# Reading the interface between a minibinder and thymidylate synthase ThyX

The target was ThyX, a flavin-dependent thymidylate synthase. Its binding site combined helices and loops, with both charged and hydrophobic side chains. The binder was a two-helix protein of 75 residues. Nobody measured binding here; all structures and outcomes came from structure prediction.

Target sequence: MEIEILRFPTDVDWARCLFLARVTQGKDGMITPSEEWKRKIISAEHSPIRTLMYTIAMWQIPYFASVHFVRHKFGVEHYVKSQRVNPNRGEDRQDSPVNHVMDLNAQALINISRKRLCYKADPKTREIMEEIASEILKVNPVMHDFMVPDCVYRGACHEFQSCGYFEKRTQ

Starting binder: GPLTPEEKAQQLADLAADEKAELAELNAKFYYAELAMRAQGALESDIQELYAQERRERVQIIAKFKRKKQEVRNS

In silico complex, binder last:
């Protein structure tokens, strides 16, 4: 298994995001935003973050984990190549490796992170998401800070049956 | 001159956004610190000390923004 970040926001992409966020307040041209401003706009989930694009390749992941990722529809396009298996030879499609590429915006990346880093998510899918976060840290440290489980992101667990993680941390 | 009610409302909204961003950063910092410590085989007592440090830092952030918001209200 290998994770590769094929595309991530550049300074120009961030400057355009800042410009779009301020278009109703007048135009100051395209200025590279501060790290603090980047954190604030992501935290607010302001709509111009949807213009910040990532392309994330997941090389040779289990088919079942790929199925979990394809359930996310908002702001993401999925490109999947899977292998045929022969169940008459005892082969299990669920464990068959696939190549899966996601082309997605920053809001989608946050949404997927909240769901798939949760301790109630499938352990292998969670492990893959942790590796994606590790690779994002190398190219986009600001985004990495928002790639956390939903309970960490919100400051409370909203699952029907909480695993208790965030409560233990904050009591 | 003194702040108008509209200017106060805007500055308080800005402080709320700043506080939310700092608390989110704190939450993520300690989430990833815990993952790193557990990967290295940290004892549960070490993890409990990490949580205690998180609680102390959280109190400091909340107190900081409480003071900043009061300054705006008094403007």
């Amino acid at each position: 298994m290998e994770i590769e970040i094929l595309r991530f926001p550049t300074d120009v992409d961030w400057a355009r995001c800042l410009f779009l966020a301020r278009v109703t307040q007048g135009k100051d041209g395209m200025i590279t935003p501060s790290e603090e401003w980047k954190r604030k706009i992501i935290s607010a989930e302001h709509s111009p973050i949807r213009t910040l694009m990532y392309t994330i390749a997941m090389w040779q992941i289990p088919y079942f984990a790929s199925v979990h990722f394809v359930r996310h529809k908002f702001g993401v396009e999925h490109y999947v190549k899977s292998q045929r298996v022969n169940p008459n030879r005892g082969e299990d499609r669920q464990d068959s490796p696939v190549n899966h590429v996601m082309d997605l915006n920053a809001q989608a990346l946050i949404n997927i992170s909240r769901k798939r880093l949760c301790y109630k998510a499938d352990p292998k899918t969670r492990e893959i998401m942790e590796e994606i976060a590790s690779e994002i840290l190398k190219v986009n440290p600001v985004m990495h800070d928002f790639m956390v489980p939903d309970c960490v992101y919100r400051g409370a667990c909203h699952e029907f049956q909480s695993c208790g993680y965030f409560e233990k941390r904050t009591q | 001159g003194p702040l108008t009610p509209e200017e106060k409302a805007q500055q308080l909204a800005d402080l709320a956004a700043d506080e939310k961003a700092e608390l989110a950063e704190l939450n993520a910092k300690f989430y990833y610190a815990e993952l790193a410590m557990r990967a290295q085989g940290a004892l549960e007592s070490d993890i409990q000390e990490l949580y205690a440090q998180e609680r102390r830092e959280r109190v400091q952030i909340i107190a900081k923004f409480k003071r900043k918001k009061q300054e705006v209200r008094n403007s």

Each design modified the baseline, meaning the best design up to that point.

## 1. K20T, Y32E, E34D and Y51E

Binder Tyr32 lay against target His144 and Val148 and hydrogen-bonded to the Met147 backbone. Binder Glu34 hydrogen-bonded to target Tyr165, binder Tyr51 rested on target Arg169, and binder Lys20 had no steady partner.

Predicted affinity fell sharply, and no reliable pose emerged. Trading two aromatic rings for carboxylates plausibly removed important packing, but no change was isolated.

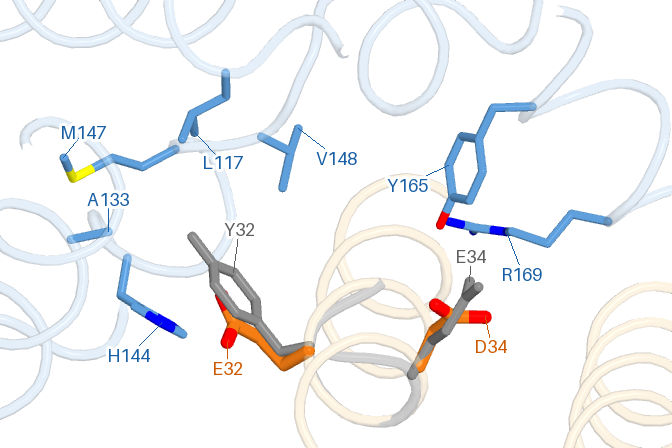
Y32E and E34D overlaid on the earlier pose near target His144, Met147 and Tyr165, with old side chains gray, new ones orange and target residues blue. The close-ups each come from a single predicted structure, whose polar contacts are dashed; only those that persist from model to model count as bonds in the text.

## 2. A24D and E25K

Binder Ala24 made no lasting contact, and its neighbor Glu25 only grazed target Arg39.

With both changes, the modelled binder held the target more avidly and became the baseline. Asp24 hydrogen-bonded to target Ser43 and packed against Phe146, while binder Lys20 also reached Ser43. Lys25 lay along target Arg39 despite their like charges. The added polar contacts probably outweighed a few losses elsewhere.

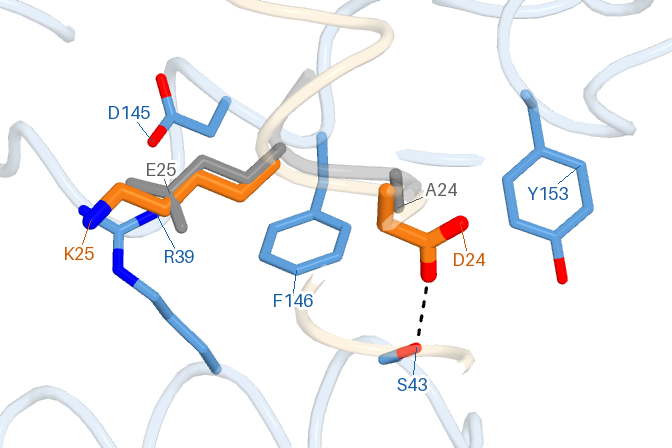
A24D and E25K beside target Arg39, Ser43 and Phe146.

## 3. K20P, D24Y, K25G and R55T

Binder Lys20 and Asp24 both bonded to target Ser43. The binder's Lys25 touched target Arg39, and its Arg55 touched Gln171.

Set against the baseline, this was a weaker predicted binder. Tyr24 spread over target Asp145, Phe146, Val148 and Tyr153, but the Ser43 bonds vanished and the other new residues contributed little contact. Proline and glycine may also have destabilized the first helix.

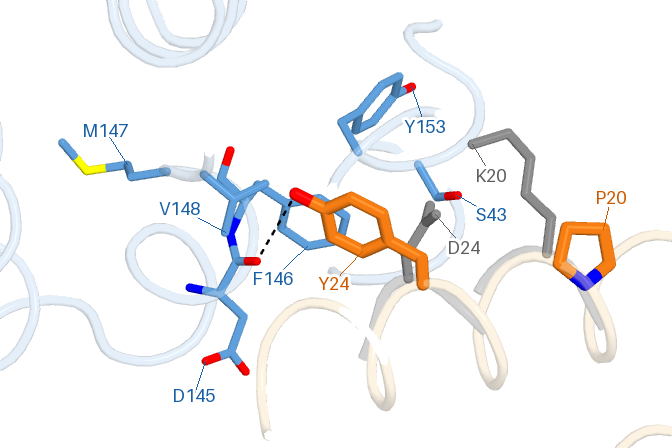
D24Y and K20P near target Ser43, Asp145, Phe146 and Tyr153.

## 4. D18Q, D24S, A28F and Y51E

Binder Asp18 formed a salt bridge with target Lys40, and binder Asp24 bonded to Ser43. The binder's Ala28 sat against target Asp145, and its Tyr51 against Lys168 and Arg169.

In silico, this looked like a major downgrade, with no dependable placement. Lost charge pairing, lost aromatic packing or crowding by Phe28 could each have contributed.

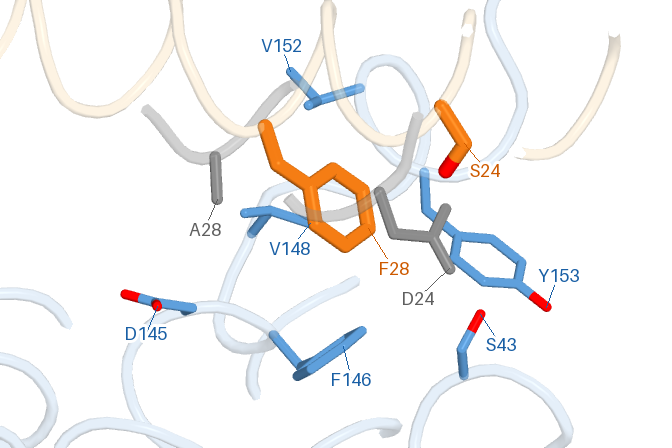
A28F and D24S near target Ser43, Asp145 and Phe146.

## 5. A17G, F30T, Y31V and E34L

Binder Ala17 and Phe30 brushed target Lys40 and Arg169, respectively. Binder Tyr31 covered target Val148, Pro149 and Val152, and binder Glu34 bonded to Tyr165.

This design was predicted to bind far less strongly, and the model found no convincing complex. Valine probably lacked the reach to cover that hydrophobic patch, and leucine could not accept a hydrogen bond, though the effects were inseparable.

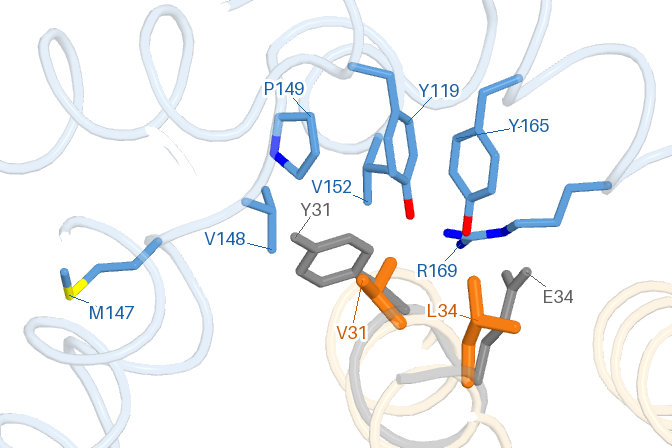
Y31V and E34L overlaid on the earlier pose near target Val148, Pro149, Val152 and Tyr165.

## 6. A21I and A28S

Binder Ala21 packed against target Lys40, and binder Ala28 against Asp145.

The pair was predicted to be roughly neutral, so the baseline stayed. Ile21 extended to target Arg39, and Ser28 hydrogen-bonded to Asp145. Those gains may have been offset because both residues favor helices less than alanine does.

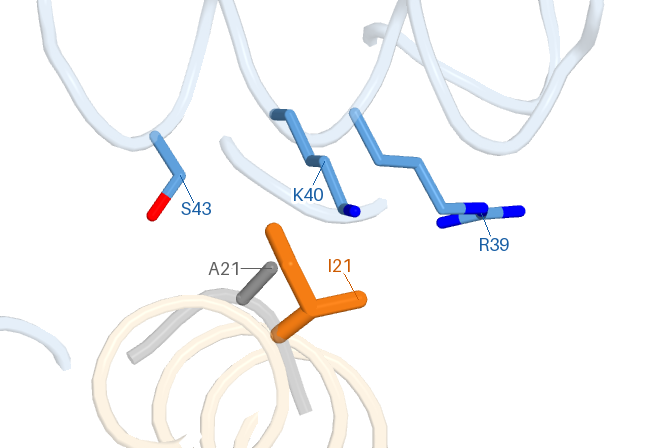
A21I beside target Arg39, Lys40 and Ser43.

## 7. A17L

Binder Ala17 made only glancing contact with target Lys40.

Predicted affinity rose, and A17L joined the baseline. Leucine packed against target Lys40 and Ala44, although binder Lys20 lost its bond to the Ser43 side chain. Lysine's long hydrocarbon stem offers a nonpolar surface, which the larger residue probably covered better.

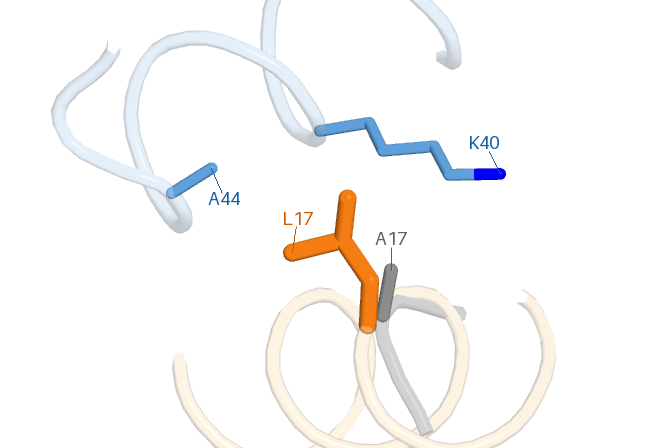
A17L beside target Lys40 and Ala44.

## 8. L35F

Binder Leu35 lay just within reach of target Tyr119.

With L35F, the binder was expected to hold the target less avidly, so it was dropped. The ring settled against target Glu130, where a nonpolar group may have shielded the carboxylate from water without offering a polar partner.

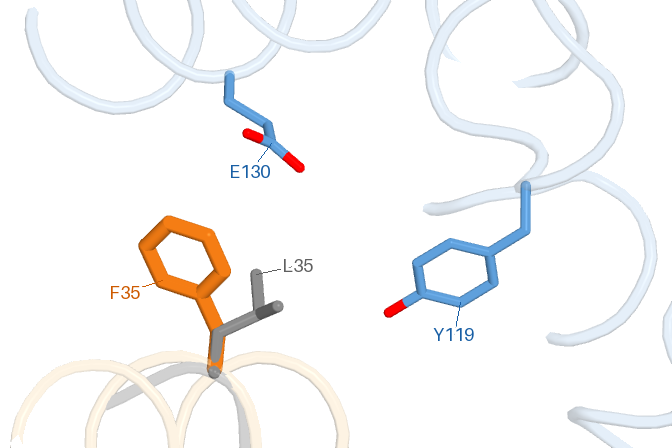
L35F near target Tyr119 and Glu130.

## 9. R55K and K69M

Binder Arg55 leaned on target Gln171, while binder Lys69 had no regular contact.

The result was about equivalent to the baseline in predicted binding and was not kept. Lys55 bonded to the target's Gln171 backbone, and Met69 stayed off the interface. Swapping one long cation for another at the target's tail apparently mattered little.

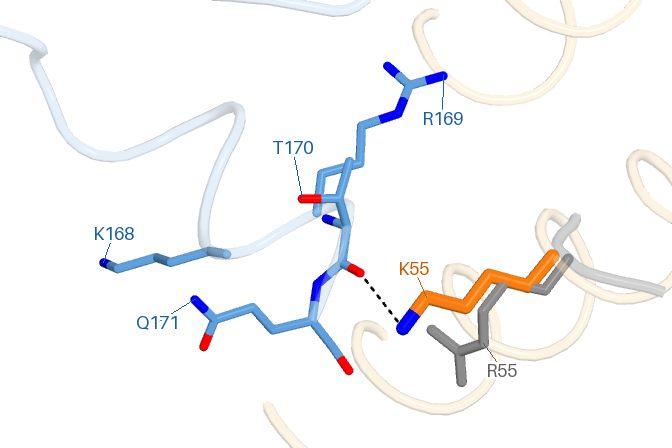
R55K near target Lys168, Arg169, Thr170 and Gln171.

## 10. Q10E, E22R, L35K and R55K

Binder Gln10 and Glu22 had no steady partners. The binder's Leu35 skimmed target Tyr119, and its Arg55 touched Gln171.

The computed result was an upgrade, and all four changes were carried forward. Lys35 formed a salt bridge with target Glu130, while the other three made no lasting contact. Binder Asp14 also paired with target Lys40. These charge pairs offered a plausible explanation, but no single change could be credited.

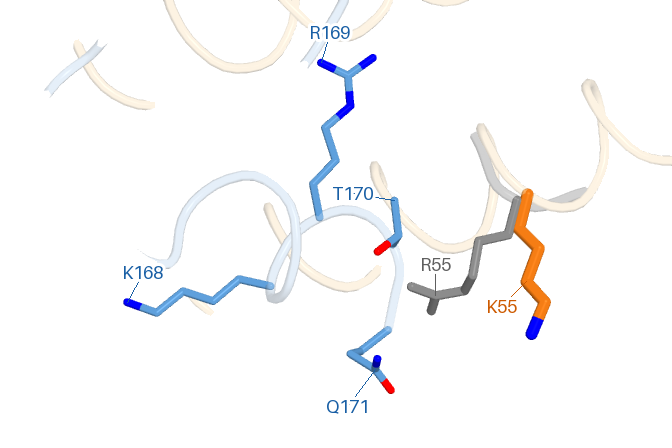
R55K near target Lys168, Arg169 and Gln171.

## 11. A21K and Y32E

Binder Ala21 lightly touched target Arg39, Lys40 and Ser43. Binder Tyr32 packed against target His144 and bonded to the Met147 backbone.

Modelled binding was much weaker, with no trustworthy pose. Lys21 would have put positive charge beside two target cations, and Glu32 removed a ring, as in design 1. Either could have been responsible.

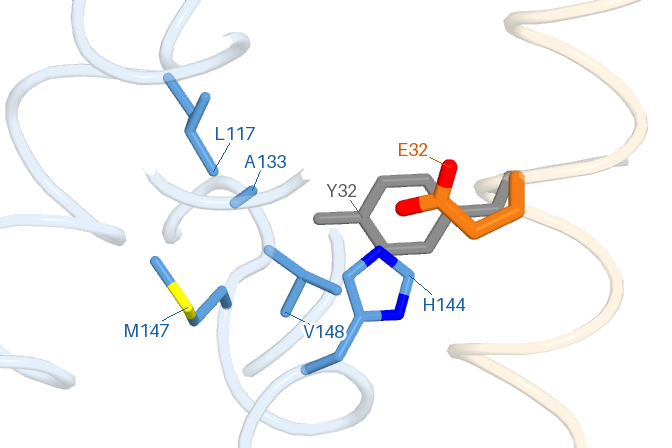
Y32E overlaid on the earlier pose near target His144, Met147 and Val148.

## 12. D14A and N27L

Binder Asp14 paired with target Lys40. Binder Asn27 bonded to the target's Val152 backbone and, through its own backbone, to Arg169.

These changes were predicted to be detrimental. Leu27 kept the Arg169 bond but could only pack against Val152. Ala14 lost its salt bridge, and the binder's Asp18 and Lys20 lost their links to target Lys40 and Tyr153. The thinner polar network probably explained the decline.

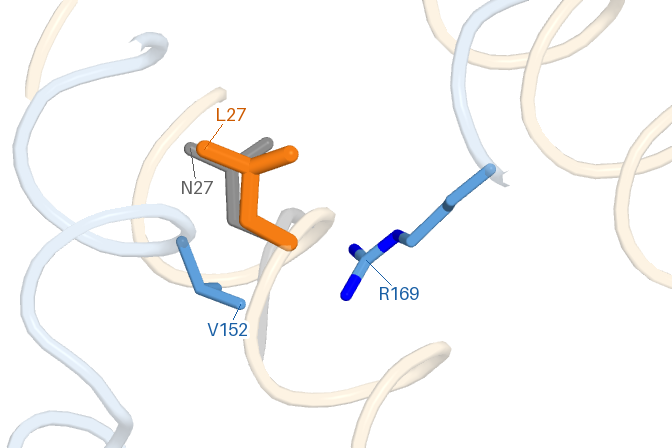
N27L beside target Val152 and Arg169.

## 13. E34I

Binder Glu34 both packed against and hydrogen-bonded to target Tyr165.

Predicted affinity dropped steeply, leaving no credible pose. This lone change suggested that position 34 needed a polar partner for the tyrosine hydroxyl, though isoleucine's branched shape may also have fitted poorly.

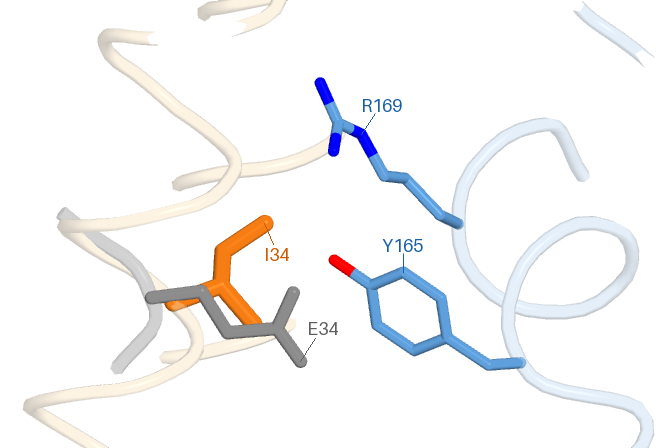
E34I overlaid on the earlier pose near target Tyr165 and Arg169.

## 14. K25D and Y31N

Binder Lys25 ran alongside target Arg39, and binder Tyr31 covered Val148, Pro149 and Val152.

With these changes, the model suggested far less avid binding and could not settle on a pose. Asp25 should have suited Arg39 electrostatically, so suspicion fell on the small, polar Asn31, without proof.

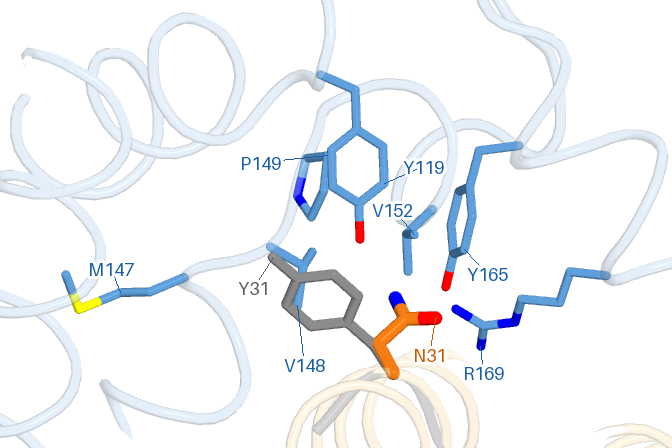
Y31N overlaid on the earlier pose near target Val148, Pro149 and Val152.

## 15. Y32H and K66Q

Binder Tyr32 contacted target His144 and the Met147 backbone, while binder Lys66 had no steady partner.

This was a much weaker predicted binder than the baseline. Yet His32 kept those contacts and added a bond to the target's His144 backbone, and Gln66 remained uninvolved. The contacts did not explain the loss.

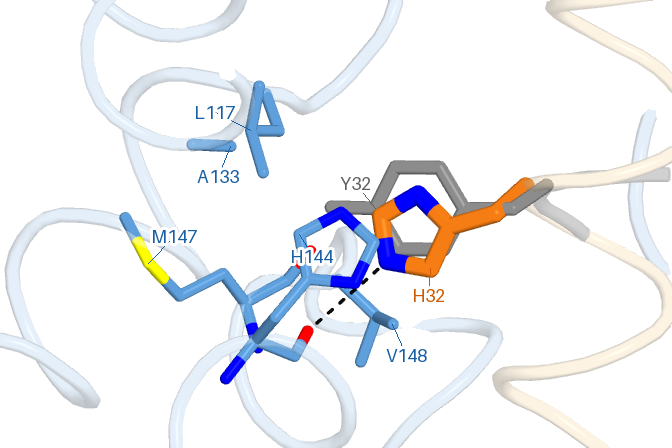
Y32H near target His144, Met147 and Val148.

## 16. E34D and E54D

Binder Glu34 bonded to target Tyr165, and binder Glu54 formed a salt bridge with Arg169.

In silico it looked like a wash, and the glutamates stayed. Both aspartates preserved those polar links, although some packing and binder Asn27's bond to Arg169 were lost. The carboxylate seemed to matter more than its reach, making E34D an unlikely sole cause in design 1.

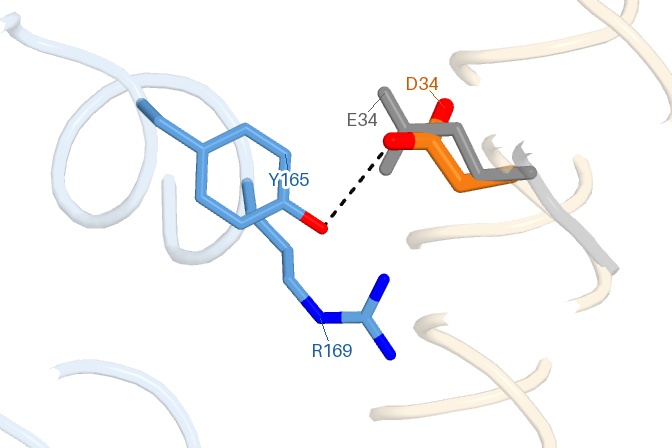
E34D beside target Tyr165 and Arg169.

## 17. D14R, K20R, Y31F and Y51R

Binder Asp14 paired with target Lys40, and binder Lys20 bonded to Ser43 and Tyr153. The binder's Tyr31 covered the target's Val148 patch, and its Tyr51 lay on Lys168 and Arg169.

The design was computed to bind far less strongly. Arg14 lost the salt bridge, Arg20 bonded only to the target's Tyr153 backbone, and Arg51 faced the like-charged Arg169. Phe31 traded target Val148 for Tyr165, which binder Glu34 released. Added positive charge near target cations likely contributed.

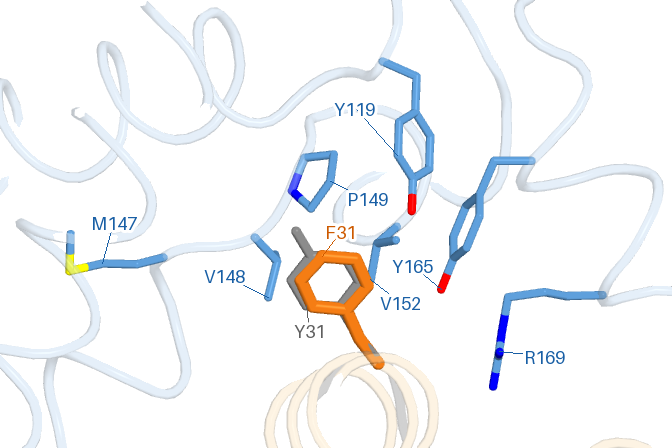
Y31F near target Val148, Pro149, Val152 and Tyr165.

## 18. A21L and R73E

Binder Ala21 grazed target Arg39, Lys40 and Ser43, while binder Arg73 made no steady contact.

Together, the changes were predicted to be strongly detrimental. Leu21 packed against target Arg39 and Lys40, Glu73 found no partner, and binder Asp14 and Asp18 both lost their Lys40 salt bridges. Leucine may have displaced that lysine, although isoleucine had been tolerated on an earlier baseline, so bulk alone was an incomplete explanation.

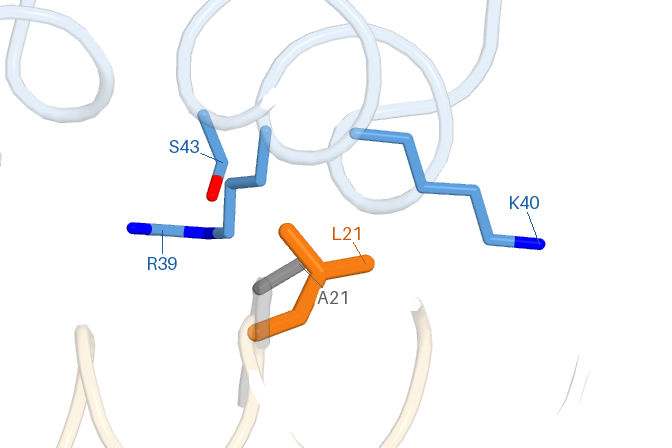
A21L beside target Arg39, Lys40 and Ser43.

## What this target wants

Design 10 was the best overall, with a confidently modelled interface and far stronger predicted binding than the start. It carried Q10E, A17L, E22R, A24D, E25K, L35K and R55K.

Final binder: GPLTPEEKAEQLADLALDEKARLDKLNAKFYYAEKAMRAQGALESDIQELYAQEKRERVQIIAKFKRKKQEVRNS

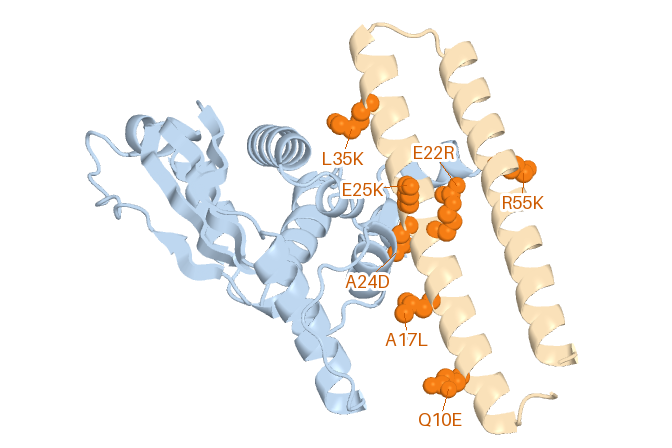
The final complex, with the target pale blue, the binder pale orange and side chains differing from the start as orange spheres.

The predictions favored a first helix matched to each patch it crossed. Around target Lys40, that meant acids at binder positions 14 and 18, with Leu17 supplying packing. Binder Lys20 and Asp24 provided hydrogen bonds to target Ser43, and binder Asn27 to the Val152 backbone.

Further along, they favored binder Tyr31 over target Val148, Pro149 and Val152, and binder Tyr32 against His144 and Met147. Position 34 suited a carboxylate facing target Tyr165, and position 35 a lysine facing Glu130. On the second helix, binder Tyr51 and an acid at 54 engaged target Arg169.

The predictions disfavored hydrophobic replacements at 34, phenylalanine at 35, and designs that replaced the interface tyrosines or disrupted the Lys40 salt bridges. Alanine remained a safe choice at 21. Most of these preferences came from combined changes, so the single-change results at 17, 34 and 35 were the firmest guidance.